Client: Which surface of the target, a bacterial DUF2442 domain-containing protein, does this 89-residue minibinder cover?

Target: MTNKVISITAAEDLGDLRLRLTFSDGVIQEVNFRSFLQHSNHPEIRAFIDAKKFATFALKDGDLMWGDFELCFPIMDLYQNNINHSPVLSVAA

Starting binder: MSSEYYWIVSRRLKRVIAEEKVKTKEEIIEVLRKAKEEEKDEDIKDYIEILILVLQGEEEVLDDFDPQEKEQIEKHLIDILEFALKRRQ

The predicted pose of the binder on its target:
């Protein structure tokens, strides 16, 4: 288990709702956000399908975000290129 | 776990952490308690409660989840804690 905190050091817009992310340890991932955005049940998330709104991404203190945290992802999911989770947490059963 | 649970909880939490410069696990727990009180969706409330319990050391609550769900909950907590650490500057 590493003791280092992973940060995102660069983000490049590849178009088509895709970003190339460079991480602090040199890993590079090309992440496709289309499926996540299209399958969301929340209109605020689906709004980022619009190319102008998607292009508002920014790096802030090593974290990727859109707007004032209106869209964000766990860094480790981006790092592993695994932002589309299928299991549903059942907490109240 | 749905990525939407992460977004719903983290959006609220990261915003508060950044604005109030929340630093400690105990402070994060208090932010989570307030978020739970304000949340209307019972499934999200239950998710927040799980995060609180694990932060308090009651990791046995995760034994009811399959390994992938447990891993995602743990990743979520680590992400929040590391975000708070970055904000300590």

Consultant: It covers a patch of loops, helices and strands that mixes hydrophobic and acidic side chains. Binder helix 1 lies across the target's H42 to I45 and its D68 to P74 loop, while helix 5 reaches target V5, D61 and D63. All structures and binding outcomes here are computed rather than measured.

Client: What does K86R do to binding?

Consultant: Predicted binding becomes stronger, so this mutant becomes the template, the design that further swaps build on. In helix 5, arginine keeps lysine's salt bridge to target D63 and hydrogen bond to the I6 backbone, and adds contact with V5, S7, G62 and I75. Its broader tip probably fills the site better.

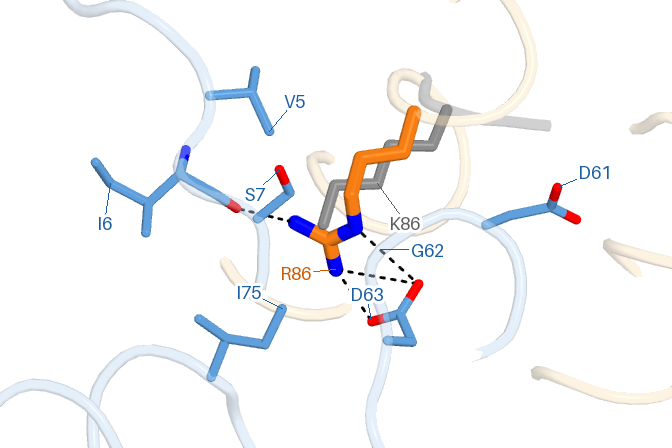
K86R, with the old side chain gray, the new one orange, and target residues including I6, D63 and I75 blue. Only one of the repeated predictions is pictured each time, with dashes for its possible hydrogen bonds; some don't hold up in repeat predictions, and the text doesn't count them.

Client: Does the R11Q mutant hold the target more tightly?

Consultant: Seemingly not; its predicted grip is similar, and the template stays. This helix 1 position gives up a salt bridge to target E44 but still touches E70, suggesting that the bridge is dispensable.

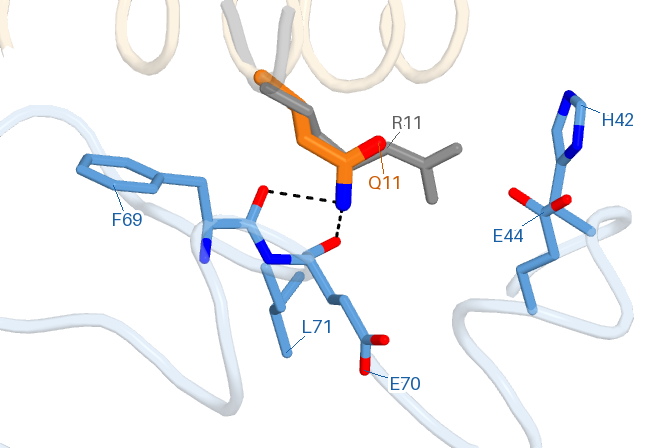
R11Q beside target E44 and E70.

Client: Were the binder to carry W7L+Q72K, how would it fare?

Consultant: It is predicted to beat the template, and both swaps are kept. In helix 1, tryptophan touches target F36, whereas leucine also meets I45 and F73, perhaps fitting this hydrophobic cluster more easily. In helix 5, lysine rests against target H85, which glutamine only grazes. Neither swap can be credited alone.

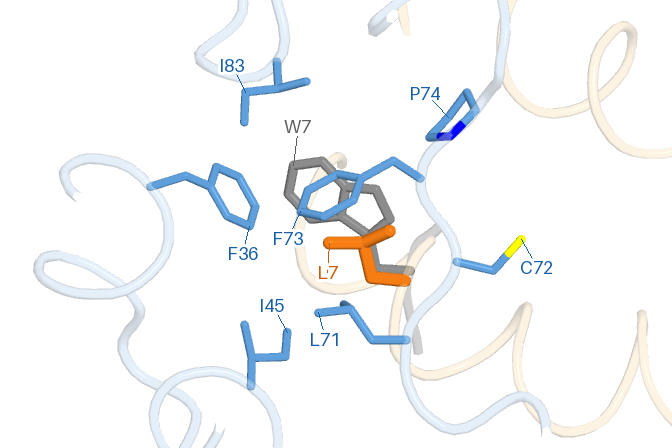
W7L among target F36, I45 and F73.

Client: Should L7F+R15K+I44R+Y47M bind worse than the template?

Consultant: Yes, far worse, by prediction. Binder F7 keeps target I45 but trades F36 and F73 for L71. Binder K15, also in helix 1, retains the salt bridge to target D68 but loses the hydrogen bond to its backbone. The helix 3 swaps make no lasting target contact, though they might disturb the binder's fold.

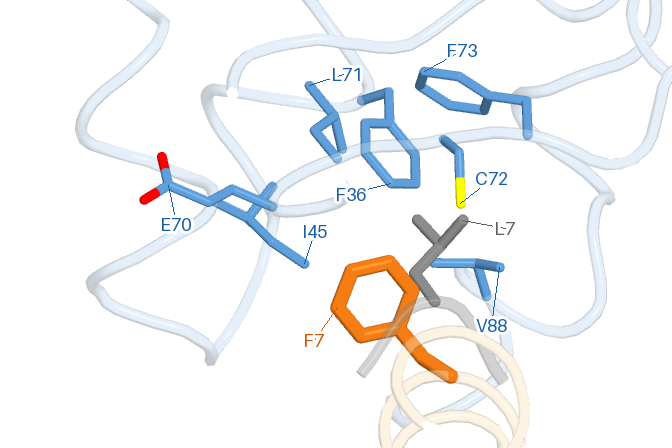
L7F near target F36, I45, L71 and F73.

Client: What consequence does R11L have?

Consultant: Modelled binding weakens. Leucine loses target E44 and F69 and lies against E70, L71 and C72. The binder shifts, and its L7 leaves target F36 and F73. Since glutamine is tolerated, polarity seems to matter more here than charge.

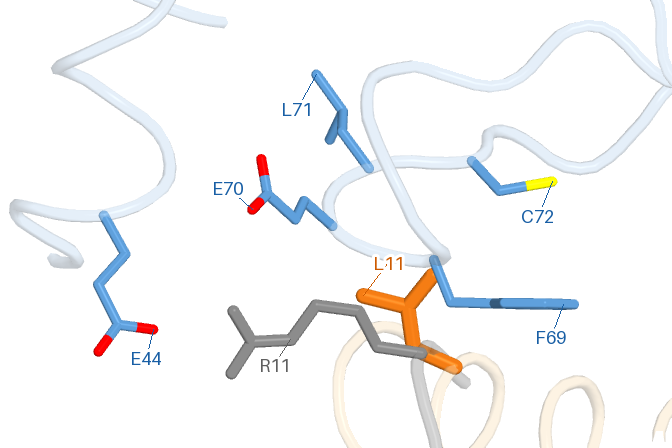
R11L with target E44, E70, L71 and C72.

Client: Does K72L tighten the hold?

Consultant: Apparently not; the computed hold is about the same, so lysine stays. Both side chains lean on target H85, a contact that seems not to need a charge.

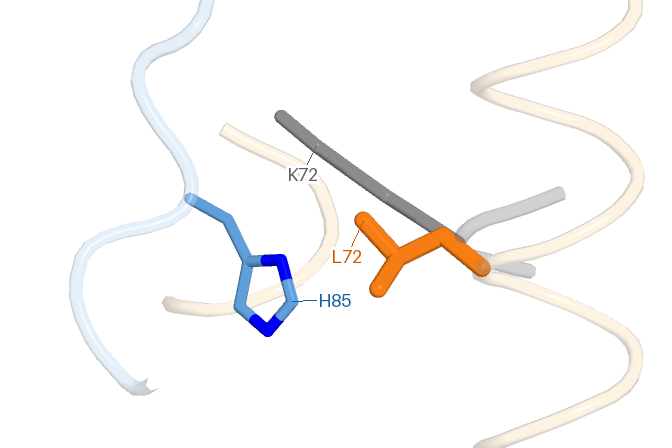
K72L beside target H85.

Client: How would E4K+E82V fare against the template?

Consultant: Likely far worse, with no reliable bound arrangement predicted. In the template, binder E4 in helix 1 hydrogen-bonds to target S40 and the N41 backbone, while binder E82 in helix 5 touches target V5. Lysine cannot accept hydrogen bonds as glutamate does, but either swap could be responsible.

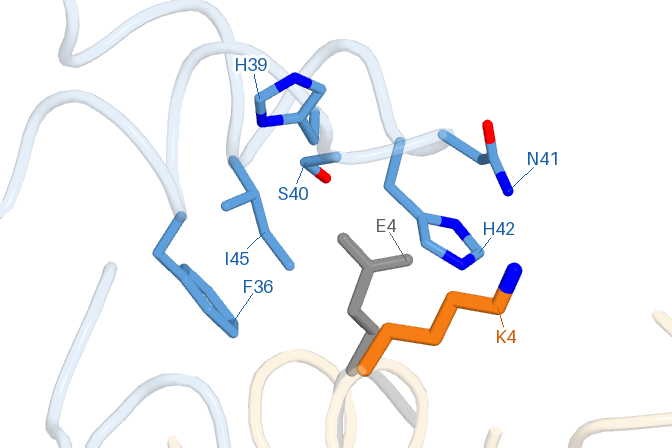
E4K, laid onto the earlier design's pose, near target S40, N41 and H42.

Client: Should we expect weaker binding from E4D+A35M+D66S+R86K?

Consultant: Yes, much weaker binding is expected. Binder D4 preserves the hydrogen bonds to target S40 and N41, and positions 35 and 66 make no stable target contact. Binder K86 loses target S7 and I75. That reverses an earlier gain and plausibly contributes, though it may not explain the whole drop.

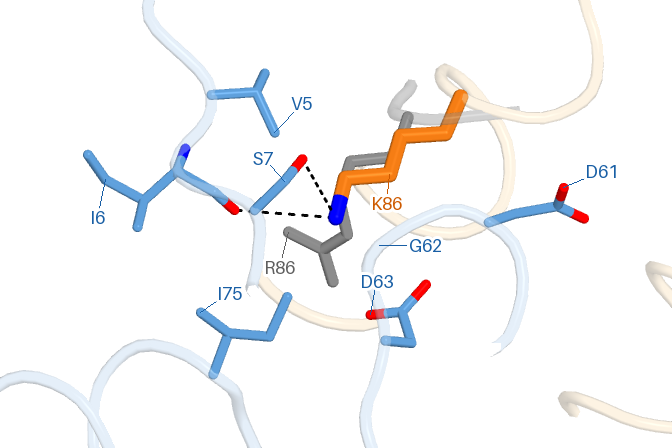
R86K among target V5, S7, D63 and I75.

Client: What effect does Y5R+I8L+K75V+L85K have?

Consultant: Predicted binding strengthens, making this the template. In helix 1, L8 touches target I45 as well as H42, while position 5 remains off the interface. In helix 5, V75 settles against target M76, whereas lysine only brushes Q80, and K85 maintains contact with target V5. Binder I78 also gains target M76, and binder K14 bonds to the target's C72 backbone. Better hydrophobic packing may explain the gain, but no swap is isolated.

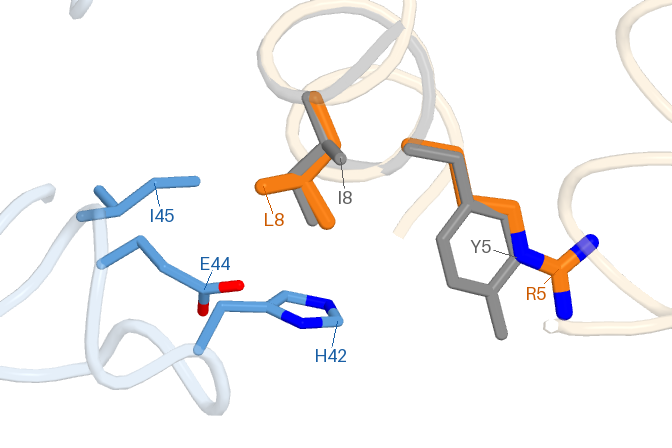
I8L+Y5R with target H42, E44 and I45.

Client: Does L8V+S10M+E82H+R86K grip more firmly?

Consultant: Seemingly not; its modelled grip loosens. The shorter binder V8 no longer reaches target I45, and binder K86 again gives up target S7 and I75. Binder H82 still meets target V5, while position 10 loses a faint touch on target C72. Thinner packing on both helices is a plausible cause.

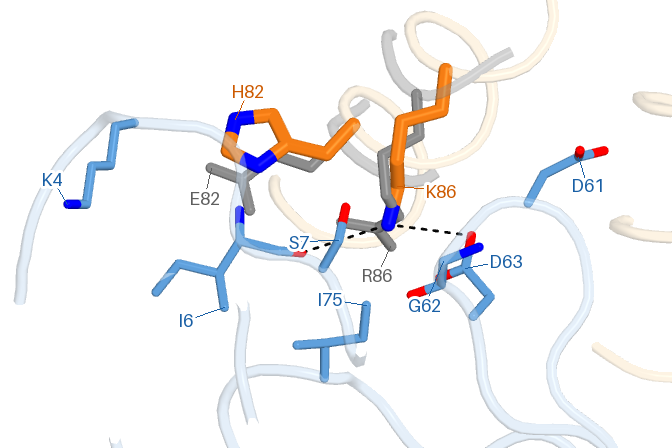
R86K+E82H near target I6, S7, G62 and D63.

Client: Were the binder to carry S3R+L8E+R15Q+E82D, how would it compare?

Consultant: It is predicted to do far worse. Binder R3 gains a hydrogen bond to the target's I83 backbone, and binder D82 keeps target V5. However, position 8 loses target H42 and I45, and position 15 loses both its bonds to target D68. A glutamate may be unwelcome so near target E44.

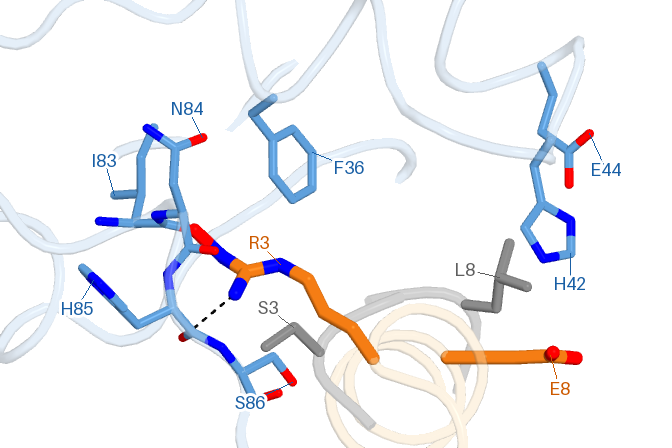
S3R+L8E with target F36, H42, E44 and I83.

Client: Should E4Y+S10F+D79M+K85L bind less well than the template?

Consultant: Yes, far less well, and the prediction finds no convincing placement. In the template, binder E4 bonds to target S40, while binder S10, D79 and K85 lie by target C72, P74 and V5 respectively. All become more hydrophobic together, so the cause is unresolved.

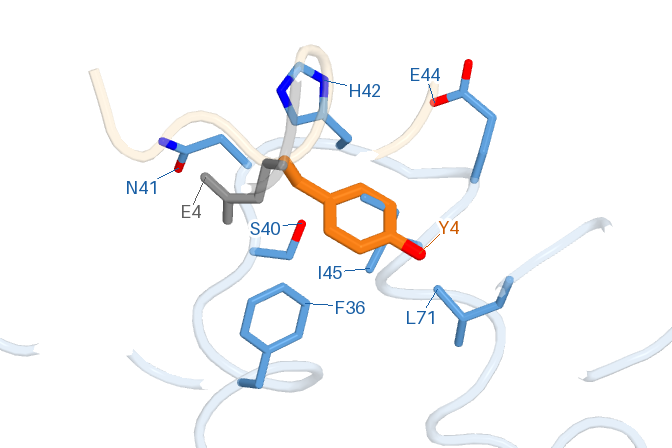
E4Y, laid onto the earlier design's pose, near target F36, S40 and H42.

Client: What happens to binding with R15W+F83Y?

Consultant: Computed binding becomes much weaker. Tryptophan stays against target F69 but loses arginine's salt bridge and backbone hydrogen bond with D68. In helix 5, tyrosine keeps target D63 but exchanges F69 for M65. Either change could loosen the hold on that target loop.

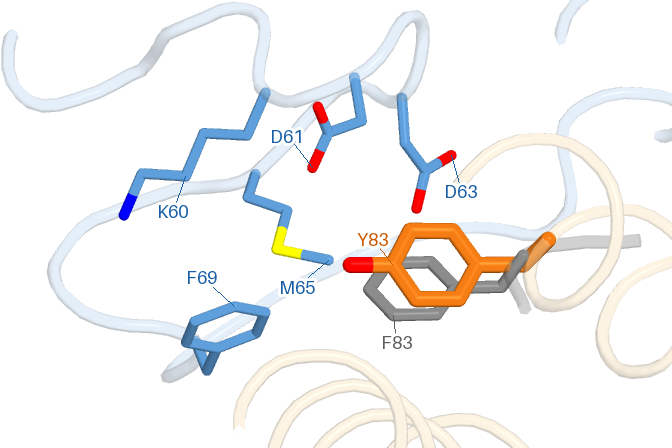
F83Y beside target D63, M65 and F69.

Client: Does L8V+A18E+V75K+R86K hold on more tightly?

Consultant: Seemingly not; its predicted grip is far looser, with no dependable bound structure. Charges replace binder A18, on helix 1 against target F69, and binder V75, against target M76. Those hydrophobic partners may suit them poorly, though L8V and R86K also shed contacts in earlier mutants.

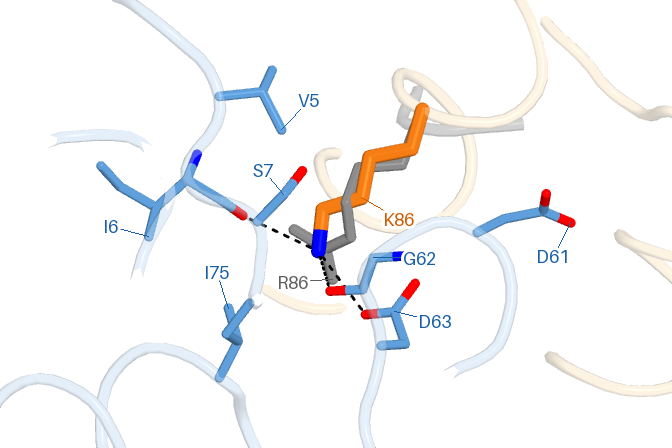
R86K with target I6, D63 and I75.

Client: How would E82S alone fare?

Consultant: Likely worse than the template, by prediction. Serine still touches target V5, but nearby binder I78 loses target M76. The longer glutamate may help seat helix 5, although the contacts don't clearly show how.

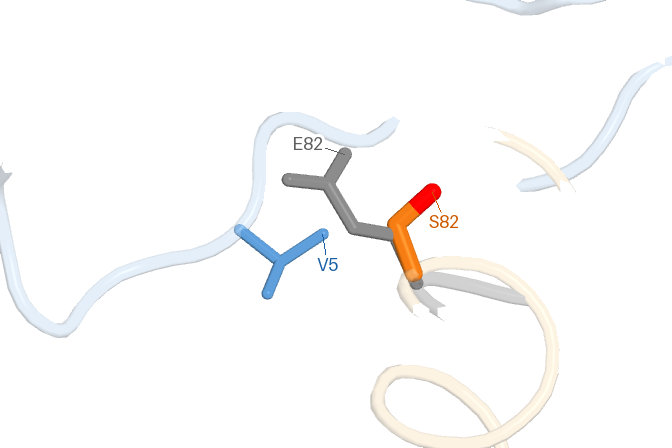
E82S next to target V5.

Client: Should D79M by itself bind worse?

Consultant: Yes, it is expected to bind far worse, and no trustworthy placement emerges. Binder D79 rests on target P74 close to the like-charged D63, so removing its charge might look helpful. The contacts don't explain the loss; perhaps the site needs a short or polar side chain.

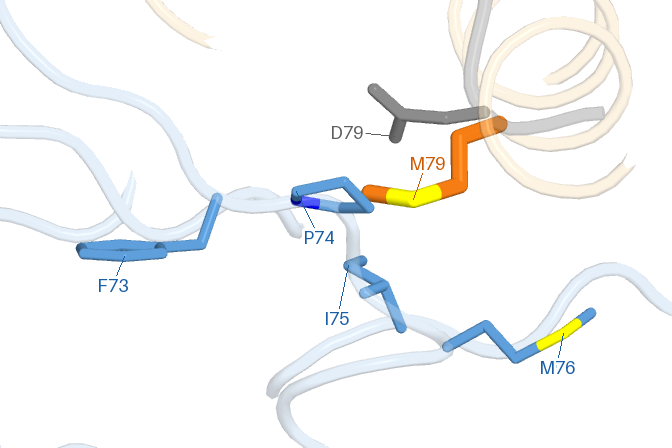
D79M, laid onto the earlier design's pose, near target P74 and I75.

Client: What is the consequence of E4L?

Consultant: Predicted binding becomes weaker. Glutamate hydrogen-bonds to target S40 and touches F36, H42 and I45, while leucine keeps only H42. Binder L7 and L8 also lose some packing, suggesting that this polar anchor positions the start of helix 1.

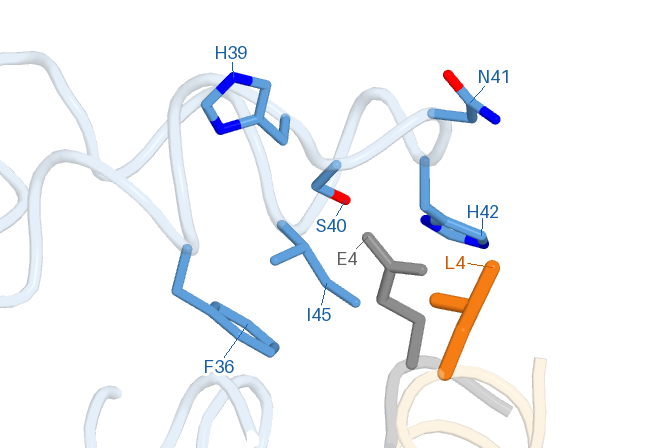
E4L among target F36, S40, H42 and I45.

Client: Does A18V give a tighter hold?

Consultant: Seemingly yes; the modelled hold tightens, and the swap joins the template. Both residues touch target F69, but valine's extra methyl groups probably cover more of the ring.

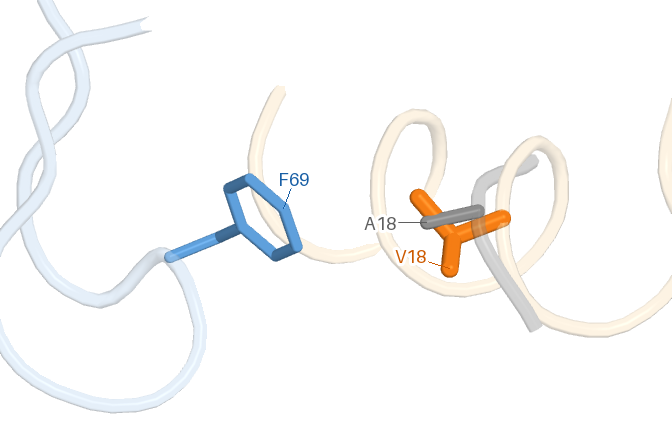
A18V beside target F69.

Client: And were the binder to carry R15I+D79F?

Consultant: It would likely fare far worse, with no credible complex predicted. Isoleucine cannot form the salt bridges that binder R15 makes with target D68 and E70, and phenylalanine puts bulk where binder D79 meets target P74. Either could be costly.

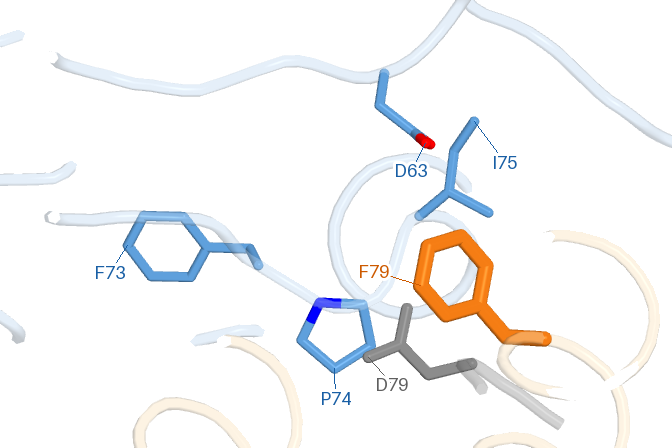
D79F near target D63, F73 and P74.

Client: Which design is best overall?

Consultant: The template carrying Y5R+W7L+I8L+A18V+Q72K+K75V+L85K+R86, that last residue coming from K86R. It is predicted to bind far better than the starting binder, with a confidently modelled interface.

Final binder: MSSERYLLVSRRLKRVIVEEKVKTKEEIIEVLRKAKEEEKDEDIKDYIEILILVLQGEEEVLDDFDPQEKEKIEVHLIDILEFAKRRRQ

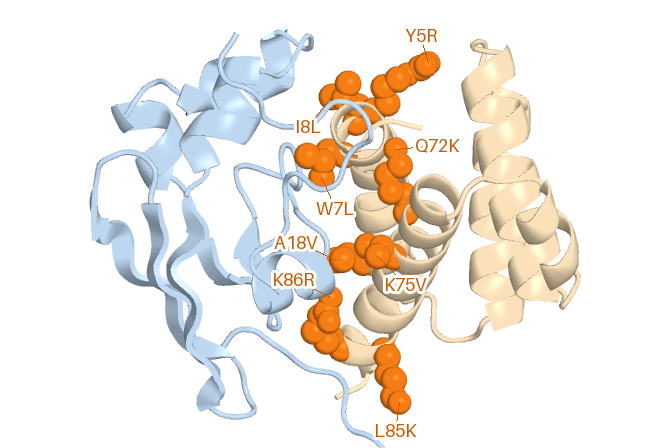
The whole final complex, with the target pale blue, the binder pale orange, and side chains that differ from the start as orange spheres.

Client: What does this target want from a binder?

Consultant: The predictions favor modestly sized hydrophobic side chains flanked by polar anchors. On helix 1, that means glutamate at 4 near target S40, leucines at 7 and 8 around target I45, a polar residue at 11, arginine at 15 for target D68, and valine at 18 on target F69.

On helix 5, they favor valine at 75 against target M76, aspartate at 79 on target P74, glutamate at 82 by target V5, phenylalanine at 83 on target F69, and arginine at 86 paired with target D63. Position 72 accepts lysine or leucine. The preferences at 7, 8, 15, 75 and 83 are less certain because they come from combined swaps.

The predictions argue against leucine at 4 or 11, large hydrophobic residues at 79, trimming 82 to serine, and treating lysine as equivalent to arginine at 86.